# Editing a minibinder against integration host factor subunit beta

The starting design is a helical minibinder of 84 residues, modelled against integration host factor subunit beta, part of a bacterial DNA-bending protein.

Target sequence: MTKSELIEAIAEKTQNFTKKDIEIIVSTVFQTIAESLARGEKIEIRGFGSFRVKQRGARQGRNPKSGESIFVEPKVVPFFRVGKELRERLNRKG

Starting binder sequence: EKTAAEILRKLLKNPKAREIFAILLDIPPEEFEKLIEEAGSEEDYEKLFFKVLGSMLYIAAESSEDETDKEIVEYVEEILEEFD

The binder's first two helices lie along the target helix carrying Ile25, Thr28 and Thr32. Its fourth and fifth helices cover a hydrophobic surface that includes target Val29, Phe30, Phe51 and Phe80. Salt bridges join binder Lys16 to target Asp21 and binder Asp69 to target Arg87.

All structures and effects described here are computed, not measured. Each trial edits the parent, the best design up to that point, and every edited residue is the binder's.

## Trial 1: I59V, E62D, E81D

Together, I59V, E62D and E81D appear inconsequential for predicted binding. Val59 keeps isoleucine's contacts with target Ala9, Ile10 and Lys13. Asp62 trades a backbone hydrogen bond to target Lys93 for a salt bridge, while Asp81 only grazes target Pro78, which glutamate lay against. These small changes may offset each other. The parent stays.

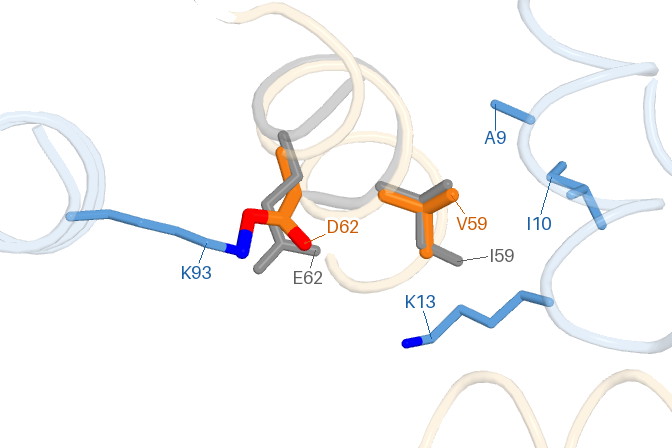
I59V and E62D by target Ala9, Ile10, Lys13 and Lys93, with old side chains gray, new ones orange and target residues blue. Throughout, dashed lines are the polar contacts of just the one model drawn; the description keeps to bonds found in a majority of the models.

## Trial 2: E1H, A61L, E67K

With E1H, A61L and E67K, the binder is predicted to outperform the parent by a wide margin. Glu67 had no stable contact; Lys67 rests on target Leu90, hydrogen-bonds to its backbone and makes a backbone hydrogen bond to target Asn91. Positions 1 and 61 remain marginal. A positive charge may suit this helix end, but the pose also shifts, so credit is uncertain. All three edits carry forward.

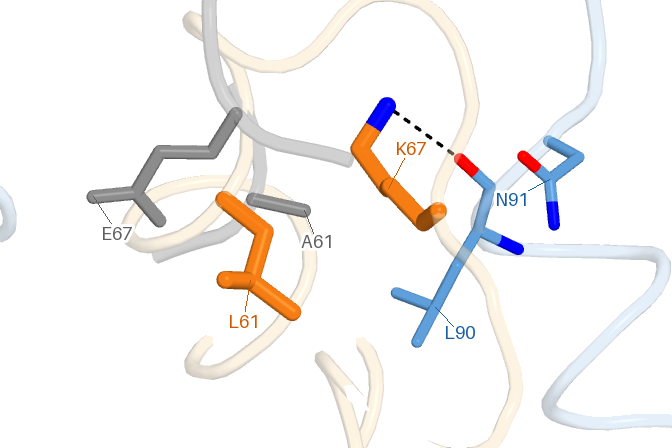
E67K and A61L by target Leu90 and Asn91, with the old binder superimposed on the new pose.

## Trial 3: E19I, F21V, E77R

Versus the parent, the E19I, F21V, E77R variant is expected to bind worse. Ile19 still meets target Phe17, but the short Val21 no longer reaches target Ile25. Arg77 loses target Phe79 and the hydrogen bond to the backbone of target Phe80, plausibly because arginine cannot accept that bond as glutamate does. The edits are dropped.

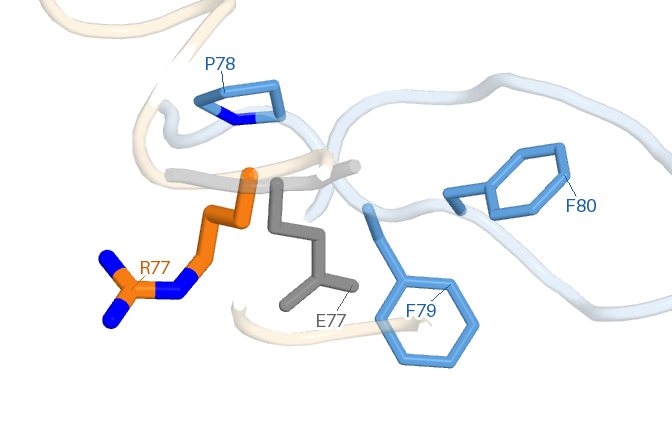
E77R by target Pro78, Phe79 and Phe80.

## Trial 4: F50N, V73A, I79L

Against the parent, F50N, V73A and I79L are predicted to make a better binder. Asn50 gives up phenylalanine's packing on target Glu85 and Leu86, keeps target Phe48 and hydrogen-bonds to the backbone of target Arg46. An amide may suit this loop's exposed backbone. In the fifth helix, Leu79 adds target Leu6, while Ala73 keeps target Phe80 but loses Val82. All three carry forward, their separate effects unknown.

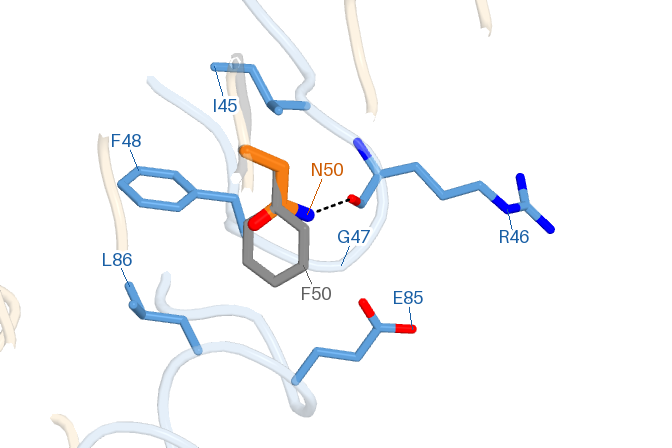
F50N by target Arg46, Gly47, Phe48, Glu85 and Leu86.

## Trial 5: I7K, L57E

The I7K, L57E variant will presumably bind far more weakly than the parent, and the model cannot place it reliably. Ile7 had covered target Val29, Thr32 and Ile33, and Leu57 target Phe48 and Leu86. Burying a charge at either largely nonpolar site is probably costly. The parent stays.

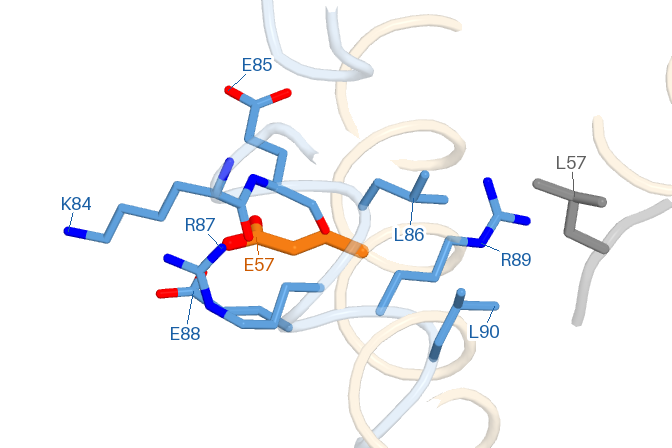
L57E by target Glu85, Leu86 and Leu90, with the variant superimposed on the parent's pose.

## Trial 6: E65D, E77D, E82F

E65D, E77D and E82F appear highly detrimental to predicted binding. Position 65 stays peripheral. Asp77 keeps the bond to target Phe80's backbone but loses target Pro78. Phe82 retains packing on target Lys3 yet cannot replace glutamate's hydrogen bonds to the backbone of target Thr2 and Lys3, a likely source of the loss. None is kept.

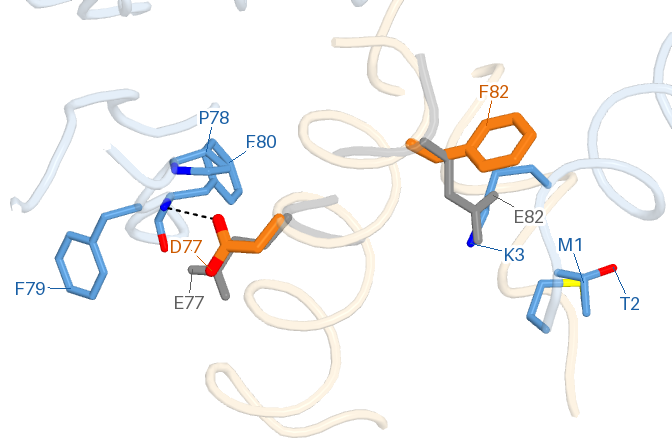
E77D and E82F by target Thr2, Lys3, Pro78, Phe79 and Phe80.

## Trial 7: L61Y, D66A, I72F

Carrying L61Y, D66A and I72F, the binder underperforms the parent in the prediction. Where leucine hardly made contact, Tyr61 reaches target Leu86, Arg89, Leu90 and Lys93. Phe72 swaps target Val82 for Phe80 and Leu86, and Ala66 remains marginal. These gains do not explain the decline, though the binder's first helix loses contacts too. The parent stays.

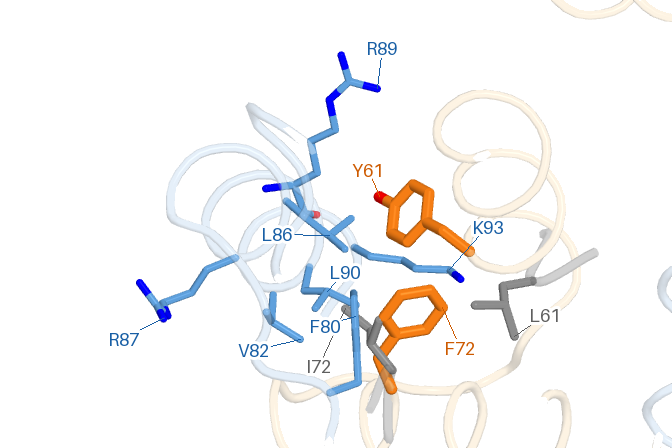
I72F and L61Y by target Phe80, Val82, Leu86, Arg89 and Leu90.

## Trial 8: V76L, E81M, F83E

Relative to the parent, V76L, E81M and F83E give poorer modelled binding. Leu76 adds target Phe30 and Phe48, and Met81 adds target Val77. Glu83, however, holds none of phenylalanine's contacts with target Lys3, Val26, Ser27, Phe30 and Gln31. Losing the ring probably outweighs the additions. The edits are dropped.

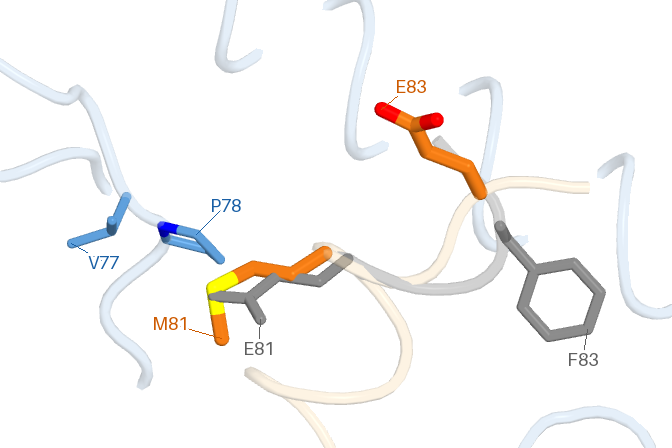
F83E and E81M, with target Val77 and Pro78 drawn and the old binder superimposed on the new pose.

## Trial 9: H1N, K10L, M56Y

H1N, K10L and M56Y are predicted to leave a poorer binder than the parent. Asn1 gains a hydrogen bond to target Lys42's backbone, and Tyr56 extends from target Ile10 to Val26, Val29 and Phe30. Leu10 cannot make lysine's hydrogen bond to target Thr32. That loss, or crowding by the tyrosine, could be responsible. The parent stays.

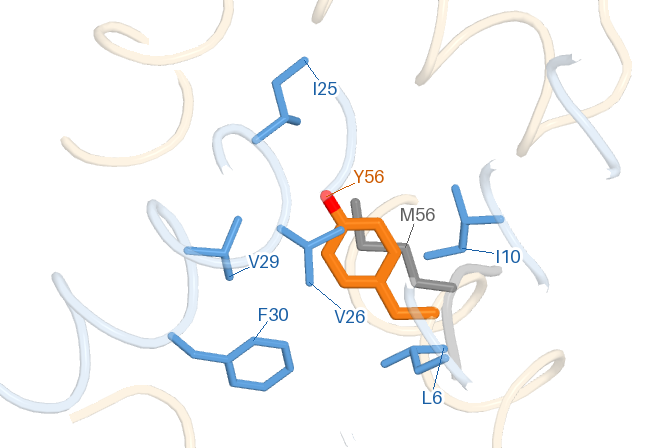
M56Y by target Ile10, Val26, Val29 and Phe30.

## Trial 10: A60F, Y75L, L80M

The A60F, Y75L, L80M variant is expected to show weaker binding than the parent. Leu75 loses tyrosine's contact with target Thr2, which Phe60 now touches along with target Leu6. Met80 keeps leucine's partners and adds target Ala34. The ring at 60 may be too bulky, but the contacts settle little. None is kept.

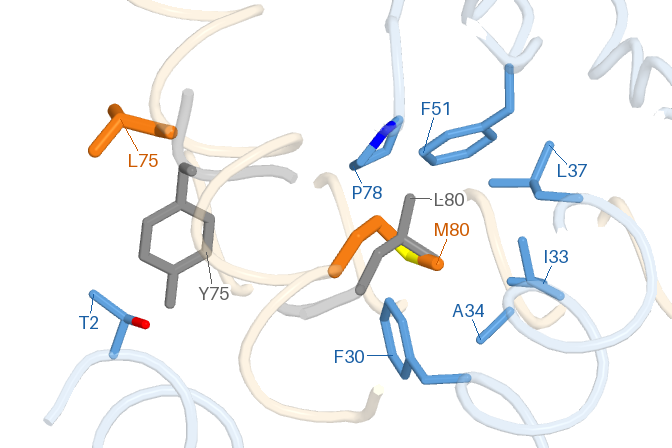
L80M and Y75L by target Thr2, Phe30, Ile33, Ala34, Phe51 and Pro78.

## Trial 11: A39V, L53M

A39V and L53M appear beneficial to predicted binding. Position 39 makes no lasting target contact as either residue. Met53, in the fourth helix, keeps target Phe30 and Phe48 and adds Val29, while binder Asn50 gains a hydrogen bond to target Glu85. Flexible methionine may fill this hydrophobic site better, though a contribution from Val39 cannot be excluded. Both carry forward.

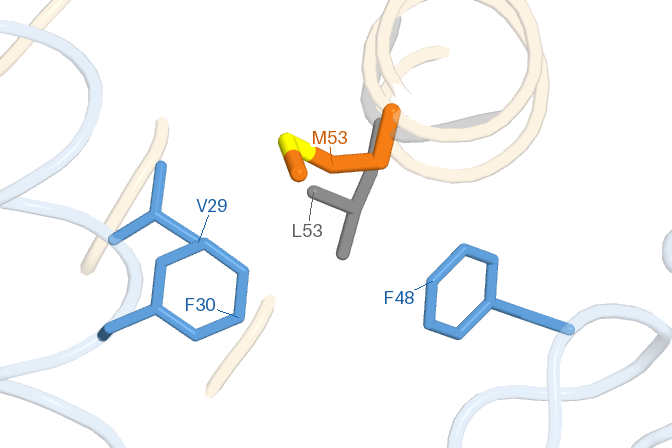
L53M by target Val29, Phe30 and Phe48.

## Trial 12: T3S, I72F

With T3S and I72F, the binder is computed to fall far short of the parent. Ser3, lacking threonine's methyl group, loses target Ile43. Phe72 again leaves target Val82 and meets Leu86. The pose shifts, and the binder's first helix loses contacts with target Thr28, Val29 and Thr32. Either edit could cause this. The parent stays.

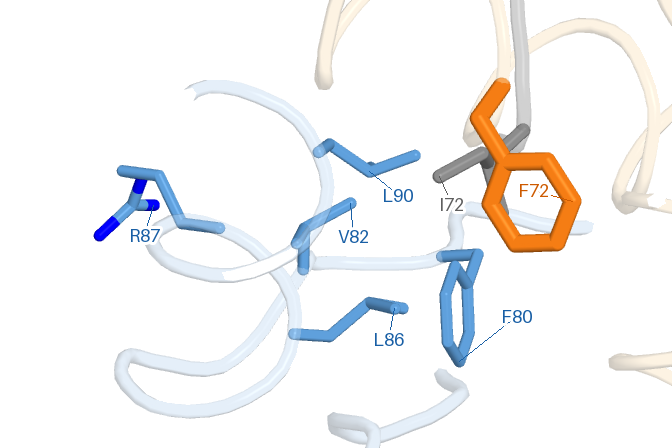
I72F by target Val82, Leu86 and Leu90.

## Trial 13: A60I, V76A, L80M

Versus the parent, the A60I, V76A, L80M variant binds far worse in the model. Ile60 adds target Thr2 and Met80 adds target Ala34, but Ala76 loses target Phe51, perhaps leaving a gap in the aromatic surface. The binder's first helix also sheds contacts. The edits are dropped.

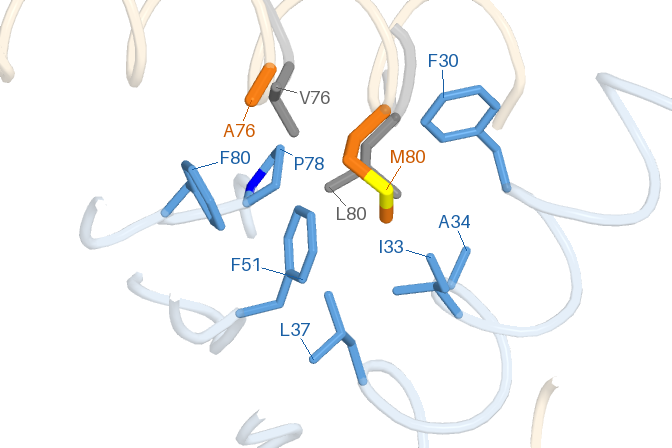
L80M and V76A by target Phe30, Ala34, Phe51 and Phe80.

## Trial 14: I23V, L80M, F83M

Against the parent, I23V, L80M and F83M are predicted to make a much poorer binder. Val23 keeps target Thr14 and adds Lys13, and Met80 again adds target Ala34. Met83 keeps phenylalanine's partners except target Val26. Such modest changes hardly explain so large a drop, although a flexible chain may replace a flat ring poorly. The parent stays.

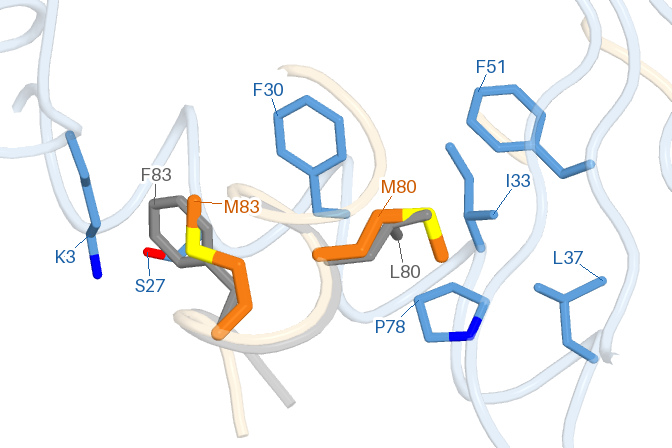
L80M and F83M by target Lys3, Ser27, Phe30, Ile33 and Phe51.

## Trial 15: A60Y, V76Y, F83N

The A60Y, V76Y, F83N variant will presumably bind much more weakly than the parent. Tyr60 adds target Glu5 and Tyr76 adds target Phe48, but both put large rings where small side chains fitted. Asn83 hydrogen-bonds to target Lys3 and keeps Phe30, losing Val26, Ser27 and Gln31. Crowding and lost packing may both matter. None is kept.

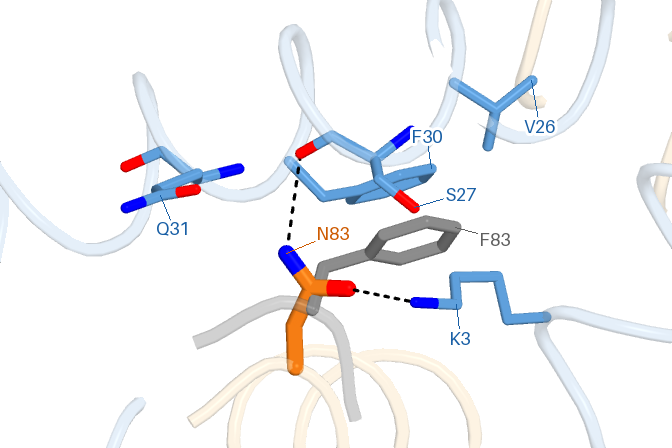
F83N by target Lys3, Val26, Ser27, Phe30 and Gln31.

## Trial 16: I7R, Y75I, L79A

I7R, Y75I and L79A appear strongly detrimental to modelled binding. The pose shifts, with Arg7 forming a salt bridge to target Glu35 but leaving target Val29 and Ile33. Ile75 exchanges target Thr2 for Met1. Ala79 loses target Thr2 and Leu6 and only brushes Phe30. The salt bridge seemingly cannot repay the lost hydrophobic packing. The parent stays.

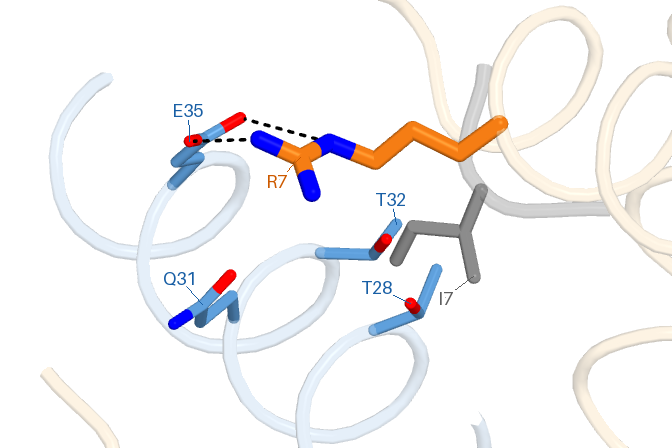
I7R by target Thr32 and Glu35, with the old binder superimposed on the new pose.

## Trial 17: M53F, K67Y, E81Q

With M53F, K67Y and E81Q, the binder is expected to underperform the parent. Phe53 keeps target Val29 and Phe48 but loses Phe30, perhaps because a rigid ring fits less well. Tyr67 retains the backbone bond to target Asn91 but not lysine's bond to target Leu90. Gln81 still rests on target Pro78. The edits are dropped.

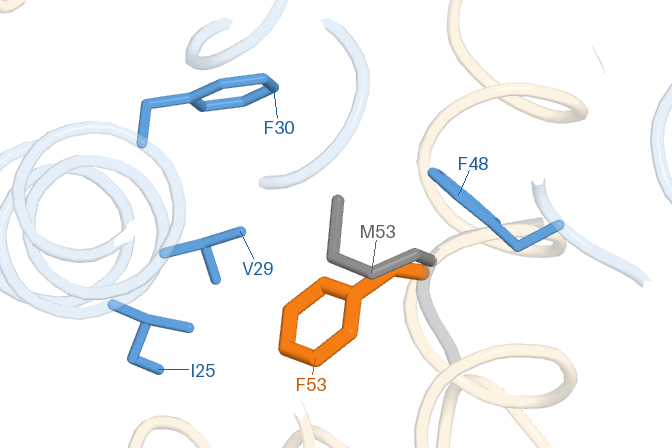
M53F by target Val29, Phe30 and Phe48.

## Trial 18: E78S, L80F, F83L

Compared with the parent, E78S, L80F and F83L give far worse predicted binding. Ser78 moves its hydrogen bond from target Thr2 to the backbone of target Met1. Phe80 on the binder adds target Ala34, while Leu83 keeps only target Lys3 and Phe30. Hydrophobicity alone seems insufficient at 83, though the other edits may share the cost. The parent stays.

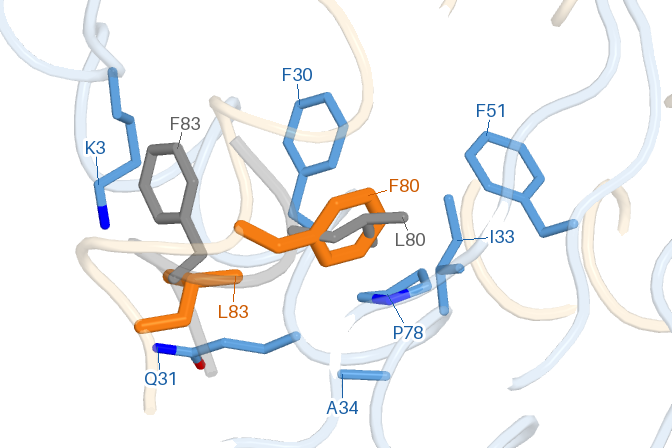
L80F and F83L by target Lys3, Phe30, Ile33, Ala34 and Phe51.

## The resulting design

The best design comes from trial 11 and carries E1H, A39V, F50N, L53M, A61L, E67K, V73A and I79L. It is predicted to bind far better than the start, with a confidently modelled interface.

Final binder sequence: HKTAAEILRKLLKNPKAREIFAILLDIPPEEFEKLIEEVGSEEDYEKLFNKVMGSMLYIALESSEDKTDKEIAEYVEELLEEFD

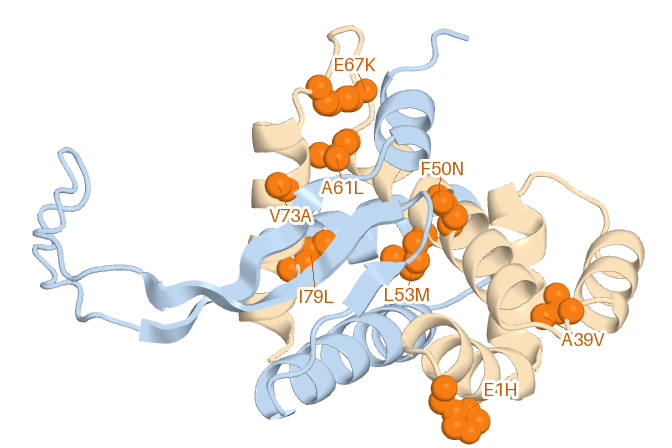
The final complex, with the target pale blue, the binder pale orange and side chains that differ from the start as orange spheres.

## What this target wants from a binder

The predictions favor closely fitted hydrophobic side chains over target Val29, Phe30, Ile33, Phe48, Phe51, Phe80 and Leu86. On the binder, these are Ile7, Met53, Leu57, Val76, Leu79 and Leu80. Binder Phe83 also seems important: every variant replacing it loses contact there with target Val26 and fares worse.

Around that core, the predictions favor polar groups that meet exposed target backbone. Binder Asn50 serves target Arg46 and Gly47, binder Lys67 serves target Leu90, binder Glu77 serves target Phe80, and binder Glu82 serves the target's amino terminus.

They disfavor charge at binder positions 7 or 57, larger residues at 60, phenylalanine at 72, and methionine or phenylalanine at 80. Extra contacts often accompany weaker predicted binding, so fit seems to matter more than bulk. Because no edit is tested alone, each of these preferences is an inference from combined changes.